Side-chain replacements in a nanobody against a Coemansia BolA-like protein

A phenylalanine on one of the target's strands offered its aromatic ring to the nanobody, in a site that also took in a helix and the tail of the chain. The target was a BolA-like protein from an unclassified Coemansia, possibly a single domain of it.

Target sequence: MSSLPDDIKLKAEAEFPGCQVFLDDISGGCGAMYRVTLVWDGFEGMNRLKKHQRVNAAFKAEIAKMHAFEQKTFTKAQYEEELAKTATNPEETQ

Starting nanobody: QVQLQESGGGLVQAGGSLRLSCAASERLSDFQSMGWFRQGPGKEREFAAAIIIIVGTTYYADSVKGRFTISRDNDKNTVYLQMNSLKPDDTAVYYCAAIAGPNLRFRPEPSEFDYWGQGTQVTVSS

This is the structural model for those sequences.
């Protein structure tokens, strides 16, 4: 049986064609708590509730195996804007 | 384990051009971004160029803007750096790097990049 991260990647590609998916283990290495970040233009026009329901439906079996599940959803334009915040405003960390 | 392999470095005269390649062992769509850093003699590793994979947006250090172009070929899992109008100050080891982590920011800093190639030497003679 494939791993939980592999299952999520496979389902994301099937359920959100053309998306980019990122999976972050937020459990500190225990493997039971994940954040899924999805970049997909199919989210255009959906409010937050609809996006939440759509993502939860797609990963229902995988979420059932987790202690915690967090989702971040973006269109490509929203993702570009999010990343640009730090790229165009270098912080004192430099 | 992700592996990045640079190629295309070498010796070139000032004013000349080179194209660097970076082949990834994974699909490019597995990465948030890929880019190039460089380290000149006696200097710290510094940002040169990057591309955000899903959207295609590019970023350049001011020192290379207008002369270098980053691009990708998703089918070949390869990122390129086209370097034109080369100057002796461009002499450095060039490193390919990738952000694979699911972060929600992009900073052109070495500490933000998860995977690194071994580097390829570019030497620009006068």
């Amino acid at each position: 049986m494939s791993s939980l991260p592999d299952d999520i990647k496979l389902k994301a590609e099937a359920e959100f064609p053309g998306c980019q998916v990122f999976l972050d283990d937020i459990s500190g290495g225990c493997g039971a708590m994940y954040r899924v970040t999805l970049v997909w233009d199919g989210f255009e026009g959906m409010n937050r509730l609809k996006k939440h329901q759509r993502v939860n439906a797609a990963f229902k079996a995988e979420i059932a195996k987790m202690h915690a599940f967090e989702q971040k959803t973006f269109t490509k334009a929203q993702y570009e804007e999010e990343l640009a915040k730090t790229a165009t405003n270098p912080e004192e960390t430099q | 384990q992700v592996q990045l392999q640079e190629s295309g470095g070498g010796l070139v005269q000032a004013g000349g051009s080179l194209r660097l390649s970076c082949a990834a062992s994974e699909r490019l769509s597995d990465f948030q971004s890929m880019g190039w850093f460089r380290q000149g003699p006696g200097k710290e590793r510094e940002f040169a160029a990057a591309i955000i994979i899903i959207v295609g947006t590019t970023y350049y250090a001011d020192s290379v803007k207008g002369r270098f172009t980053i691009s990708r070929d998703n089918d070949k899992n390869t990122v390129y750096l086209q370097m034109n109008s080369l100057k002796p100050d461009d002499t450095a080891v060039y490193y390919c790097a990738a952000i694979a982590g699911p972060n929600l920011r992009f900073r052109p800093e070495p500490s933000e990049f998860d995977y690194w190639g071994q580097g390829t030497q570019v030497t620009v003679s006068s």

All structures and outcomes here were computed, and none was measured in an assay. Residues are numbered sequentially along each chain, without an antibody numbering scheme.

In the starting model, the binder's CDR1 formed salt bridges from R27 to target E13 and from D30 to target K9. Binder S29 and F31 made backbone hydrogen bonds to target Q20. CDR2 lay along the target helix carrying K76, Y79, E80 and L83, while CDR3 reached from target K72 and F74 to T86, A87 and the tail. Each design was built on the current lead and compared with it, beginning with this nanobody.

The replacement Q32S, in CDR1, was predicted to diminish binding. The glutamine had rested against both target F22, the strand phenylalanine, and target L83 on the helix, whereas the shorter serine reached only F22. CDR3 picked up some packing elsewhere, but binder F106 lost its main-chain hydrogen bond with target A87. Position 32 probably needed enough length to span strand and helix.

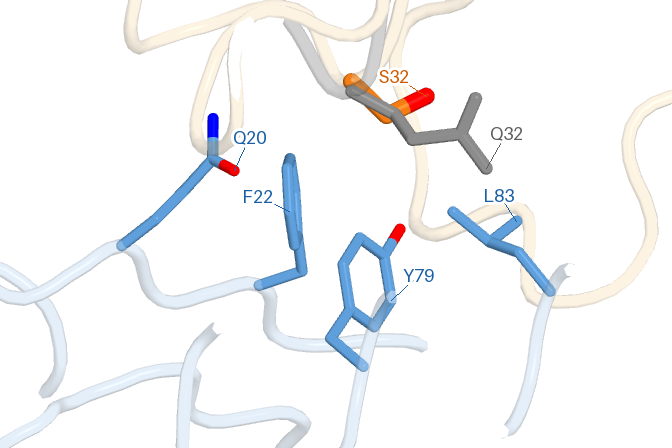
Q32S among target Q20, F22, Y79 and L83, with the old side chain in gray, the new one in orange and target residues in blue. In every panel, a dashed line is a polar contact in that particular model; the text goes by what most predictions agree on, which may be fewer bonds.

In CDR3, P102D+N103H was expected to hurt. The histidine engaged more of the target than the asparagine had, lying against F22 and hydrogen bonding to D24 and, through backbone, to Y79. The aspartate, however, lost the proline's faint contact with target D24. Placing an acid near another acid, or giving up proline's rigidity, may have outweighed the new contacts.

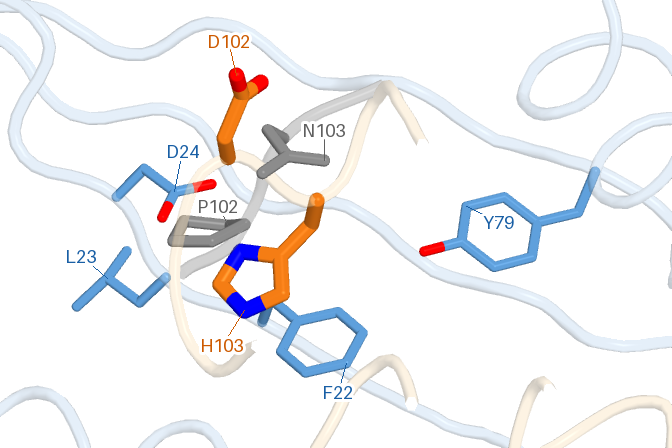
P102D+N103H beside target F22, L23, D24 and Y79.

I52F, in CDR2, was predicted to diminish binding sharply. The isoleucine had sat against target L83, and with phenylalanine the nanobody could not be placed reliably on the target. Both side chains are hydrophobic, so the likely difficulty was fitting a broad, rigid ring against the helix.

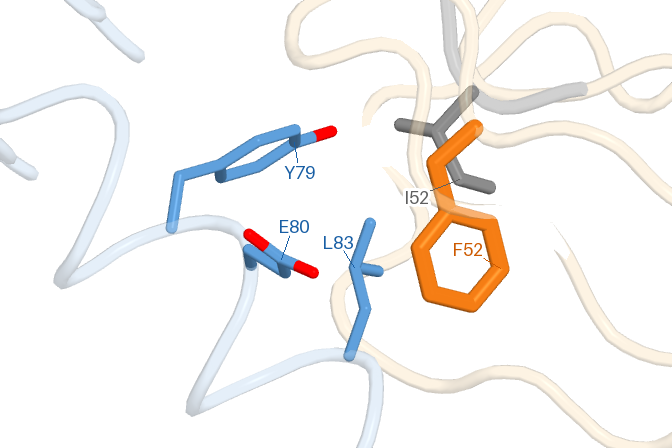
I52F next to target Y79, E80 and L83.

Combining CDR1 and CDR3 replacements in F31R+R107W was expected to hurt badly. Binder F31 had made a backbone hydrogen bond to target Q20, and binder R107 had only grazed target T86 and E91. No trustworthy complex emerged, so the effect of the new charge could not be separated from that of the bulky indole.

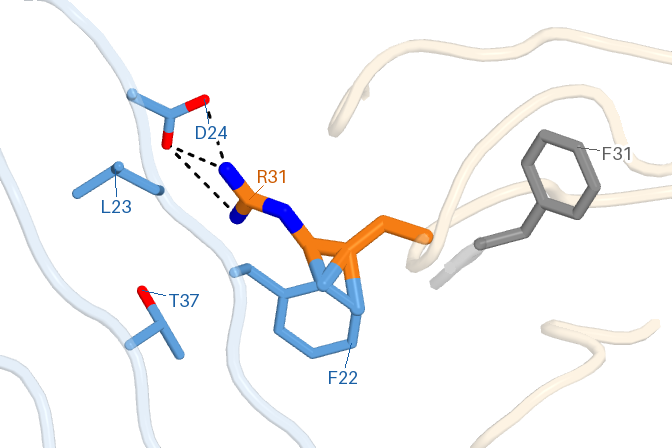
F31R with target F22, L23, D24 and T37.

L28A+F31L, both in CDR1, was predicted to diminish binding. Position 28 had no lasting target contact in either form, and the new leucine at 31 kept the backbone hydrogen bond to target Q20. What disappeared was the neighbouring salt bridge from binder R27 to target E13. Shrinking both hydrophobic side chains may have changed how the loop presented that arginine.

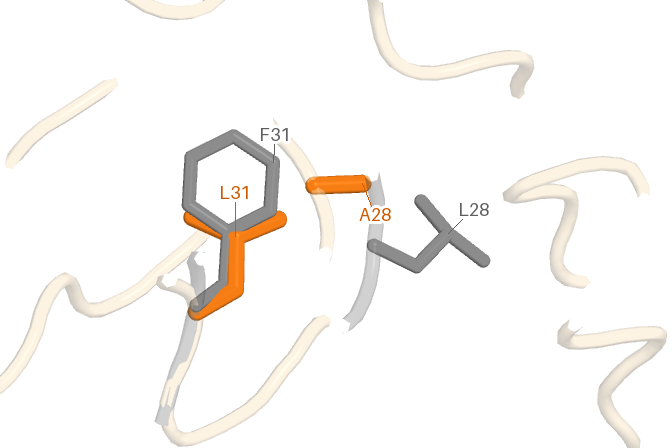
L28A+F31L, with no target residue close enough to be drawn.

For I53T+L104F, in CDR2 and CDR3, the prediction was greatly diminished binding. Binder I53 had made no consistent target contact, while L104 had leaned on the target's strand residues K72 and F74. The new complex was too uncertain to read. The ring might have crowded those strands, or the polar threonine might have unsettled CDR2.

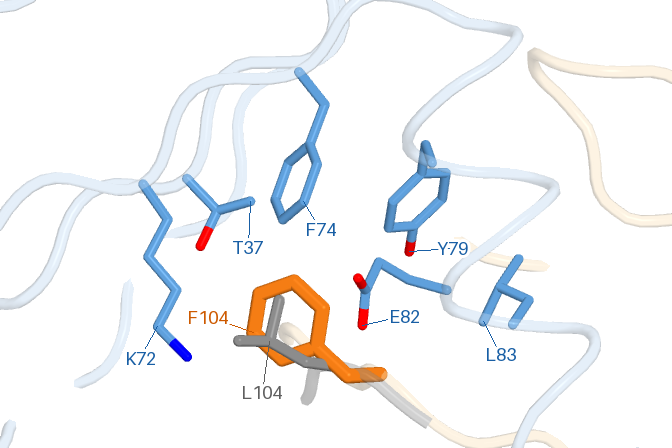
L104F among target T37, K72, F74, Y79, E82 and L83.

The CDR2 replacement Y59R was expected to hurt severely. The tyrosine had covered target A87, just past the helix, and the arginine design found no dependable binding position. A flat ring plausibly suited that small nonpolar side chain better than a flexible, charged group did. The starting nanobody remained the current lead.

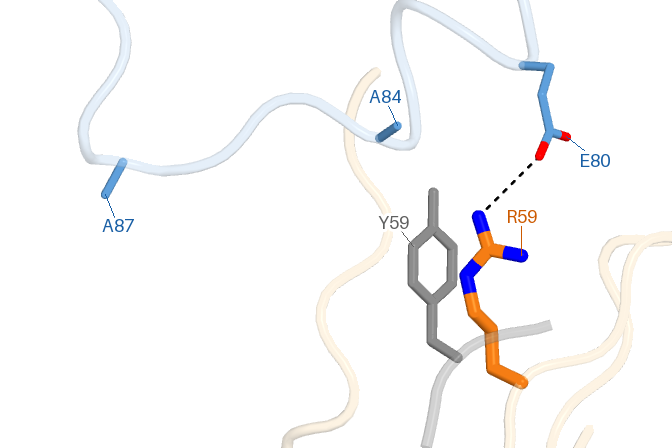
Y59R near target E80, A84 and A87.

P108L+E112S, in CDR3, was predicted to boost binding and became the current lead. The proline had made no stable target contact, but the leucine lay along the target loop at A87, T88 and N89 and formed a main-chain hydrogen bond with T88. Unlike proline, leucine has a backbone NH and more freedom to rotate, which may have allowed this pairing. Position 112 stayed out of contact, making P108L the likelier contributor, although it was not tested alone.

The nanobody also shifted on the target. Binder Q32 gained a hydrogen bond to target Y79, and binder P102 and F106 settled against target T37 and L83, respectively. Packing was lost between binder L104 and target K72, and between binder R105 and target T86.

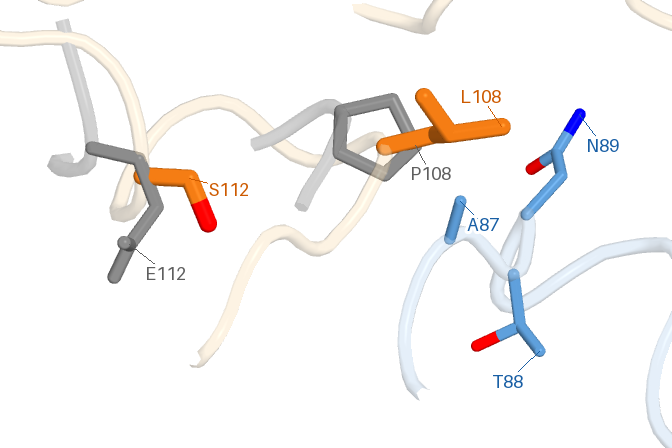
P108L+E112S with target A87, T88 and N89.

Q32H+F106W, spanning CDR1 and CDR3, was predicted to diminish binding greatly. Binder Q32 had touched target F22, Y79 and L83, while binder F106 had packed against target L83 and A87 and made backbone hydrogen bonds with T86 and A87. The design gave no reliable arrangement. Larger rings at both positions may have overcrowded the space around target L83.

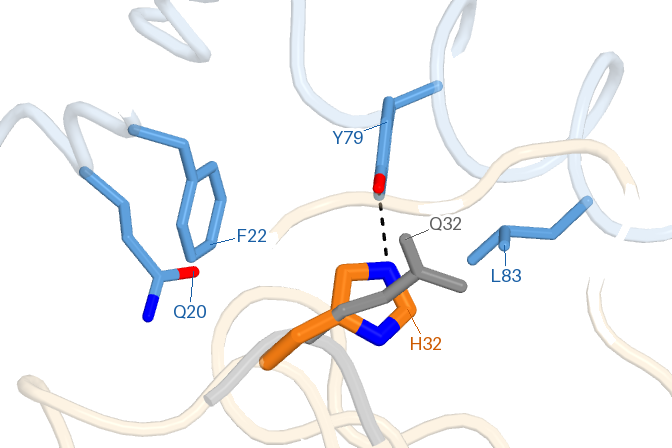
Q32H among target Q20, F22, Y79 and L83.

F31L+A100R, also spanning CDR1 and CDR3, was expected to help, and both replacements passed into the current lead. The contacts did not explain the gain. Binder L31 kept the backbone hydrogen bond to target Q20, R100 brushed target F22 as lightly as the alanine had, and binder P102 lost its packing on target T37. F31L had earlier been part of an unfavorable pair, so its own contribution remained unclear.

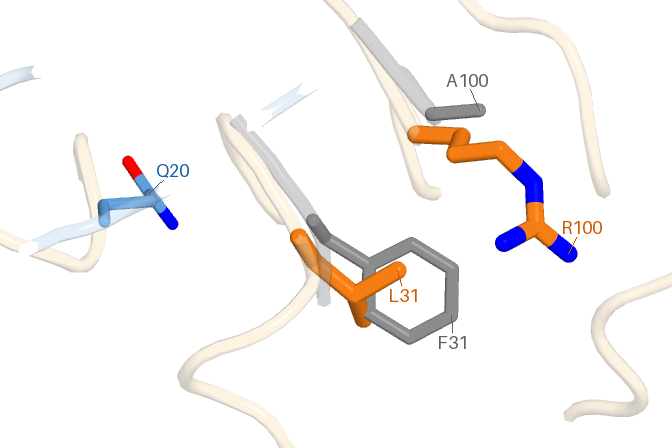
F31L+A100R with target Q20.

The CDR3 pair R100F+R107Y was predicted to diminish binding. The phenylalanine still only skimmed target F22, while the tyrosine kept the contact with target T86 and added P90. Other packing appeared, and the binder's framework acids E46 and D62 moved away from target E91 and E92, which should have eased repulsion. However, binder L108 lost its main-chain hydrogen bond with target T88, which may have mattered more.

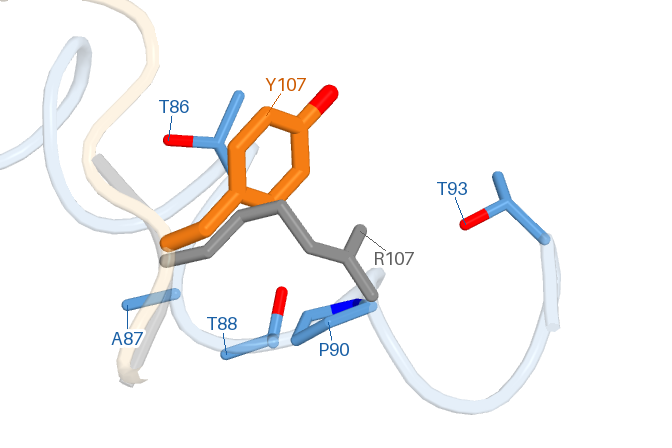
R107Y beside target T86, A87, T88, P90 and T93.

G101F, in CDR3, was expected to hurt a great deal. The glycine had lightly touched target F22, and the new ring lay against target L23. Farther along the loop, the hydrogen bond between binder L108 and target T88 was again lost. Glycine permits backbone shapes that other residues resist, so accommodating the ring may have distorted CDR3.

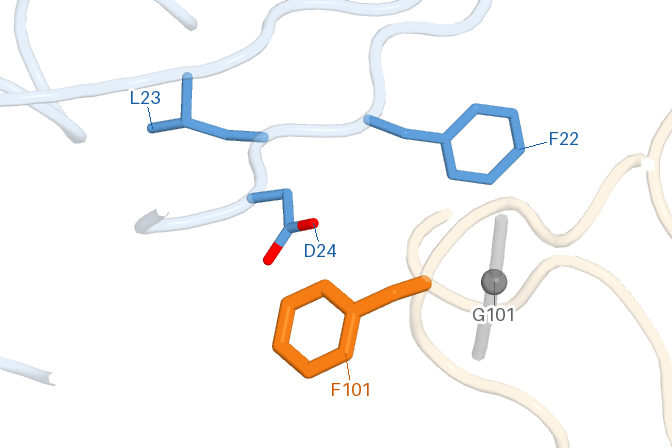
G101F next to target F22, L23 and D24.

With L108M, in CDR3, predicted binding diminished steeply. Methionine covered the same target residues as leucine, A87, T88 and N89, but lacked the main-chain hydrogen bond with T88. Binder Q32 also came away from target L83, and extra packing by binder L104 and R105 did not compensate. Hydrophobicity alone seemed insufficient at 108, where leucine's branched shape may have held the backbone in register.

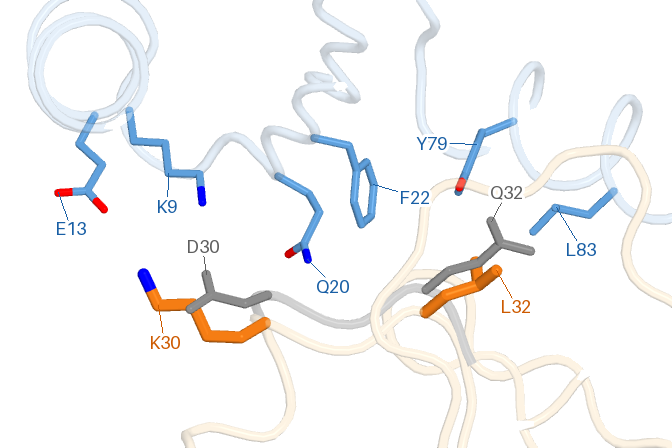
L108M along target A87, T88, N89 and P90.

R105Y, in CDR3, was predicted to leave binding about the same and was not carried forward. The tyrosine rested on target T86, which the arginine had scarcely reached, and the binder's framework F47 met target N89. The added packing brought no clear benefit, suggesting that this position was fairly tolerant.

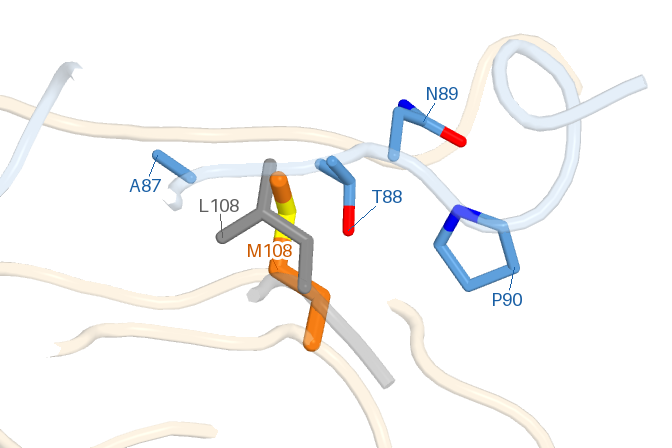
R105Y beside target T86.

The CDR2 replacement I54F was predicted to boost binding and joined the current lead. The isoleucine had contacted target Q20, V39, K76 and Y79. The phenylalanine kept Q20, V39 and K76, and reached C19 in place of Y79. The gain came even though binder Q32 lost its hydrogen bond to target Y79 and binder V55 its packing on target E80. This patch between strands and helix apparently had room for a ring that could cover more nonpolar surface, unlike the site facing binder position 52.

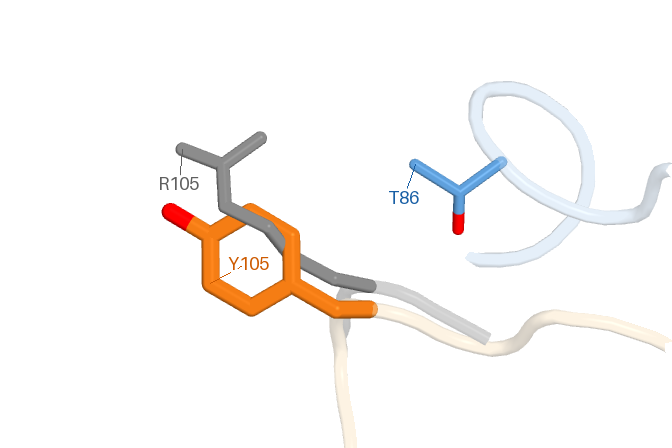
I54F among target G18, C19, Q20, V39, K76 and Y79.

L28T, in CDR1, was expected neither to help nor to hurt, so the leucine stayed. Neither side chain held a steady contact with the target, which fitted the tolerance for a smaller, more polar residue there.

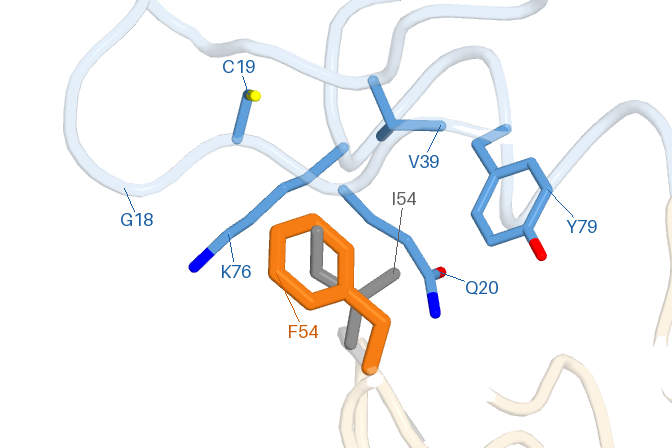
L28T, with no target residue near enough to be shown.

S29T+R107G, in CDR1 and CDR3, was predicted to diminish binding sharply. The threonine preserved the serine's backbone hydrogen bond to target Q20. The arginine had loosely bordered target T86, A87, T88 and P90, whereas glycine grazed only A87 and T88, and binder D62 lost a backbone hydrogen bond to target E92. A flexible glycine between binder F106 and L108 could have loosened that stretch, though a cost from the threonine could not be excluded.

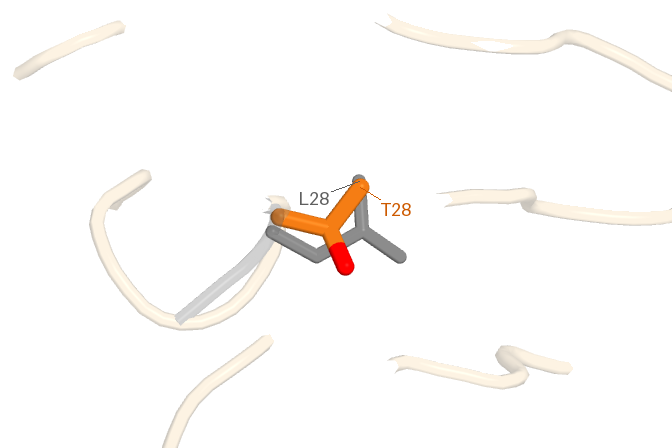
L28T, with no target residue near enough to be shown.



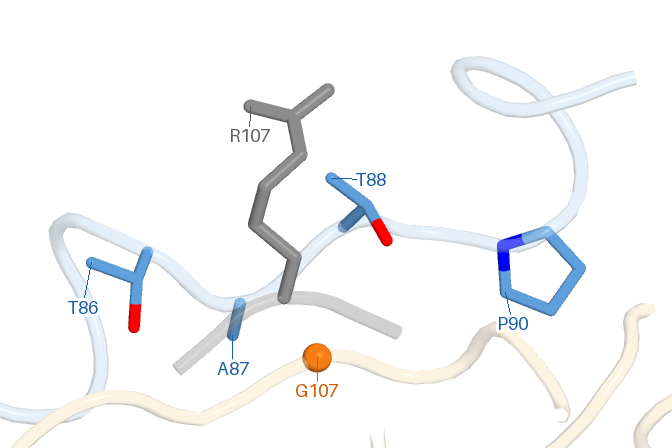
R107G beside target T86, A87, T88 and P90.

Q32F+F54L, in CDR1 and CDR2, was expected to hurt badly. Binder Q32 had bridged target F22 and L83, and F54 had covered target C19, Q20, V39 and K76. The resulting complex could not be modelled with confidence. Added bulk at 32 and loss of the ring at 54 were both plausible causes, and the current lead stood.

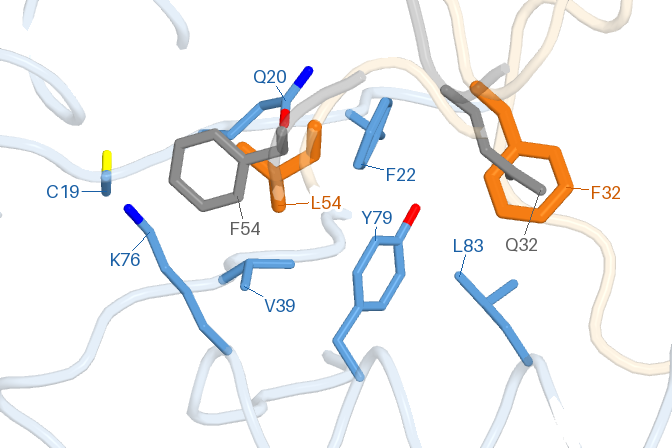
Q32F+F54L among target C19, Q20, F22, V39, K76, Y79 and L83.

The best design overall carried F31L+I54F+A100R+P108L+E112S. It was predicted to bind far better than the starting nanobody, and its interface was modelled with confidence.

Final nanobody: QVQLQESGGGLVQAGGSLRLSCAASERLSDLQSMGWFRQGPGKEREFAAAIIIFVGTTYYADSVKGRFTISRDNDKNTVYLQMNSLKPDDTAVYYCAAIRGPNLRFRLEPSSFDYWGQGTQVTVSS

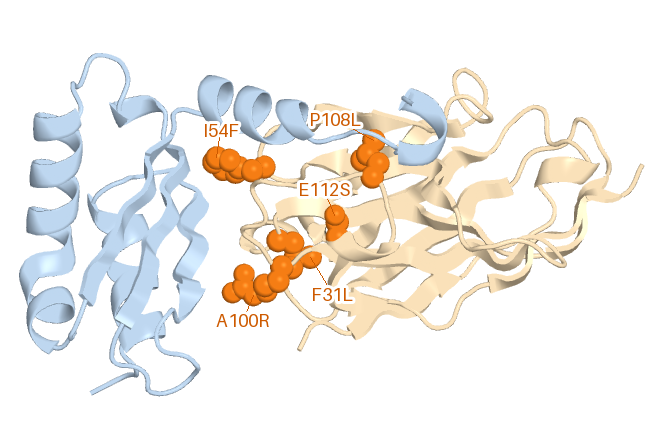
The whole final complex, with the target in pale blue, the binder in pale orange and the side chains that differ from the start as orange spheres.

The predictions favored a binder that held the target's strands, helix and following loop together. In CDR2, that meant an aromatic ring at 54 over target C19, Q20, V39 and K76, a compact aliphatic residue at 52 against target L83, and tyrosine at 59 over target A87. In CDR1, they favored glutamine at 32 between target F22 and L83, alongside the backbone hydrogen bonds to target Q20 and the salt bridge from binder R27 to target E13. In CDR3, they favored phenylalanine at 106 and leucine at 108, which combined packing with main-chain pairing to target A87 and T88, and glycine at 101.

The changes to avoid in the binder were a phenylalanine at 52 or 101, serine at 32, arginine at 59 and methionine at 108. Every design that replaced R107 also fared worse, though always with a second replacement present. Above all, the predictions did not reward extra side-chain contacts when they came at the expense of main-chain hydrogen bonds to the target's loop.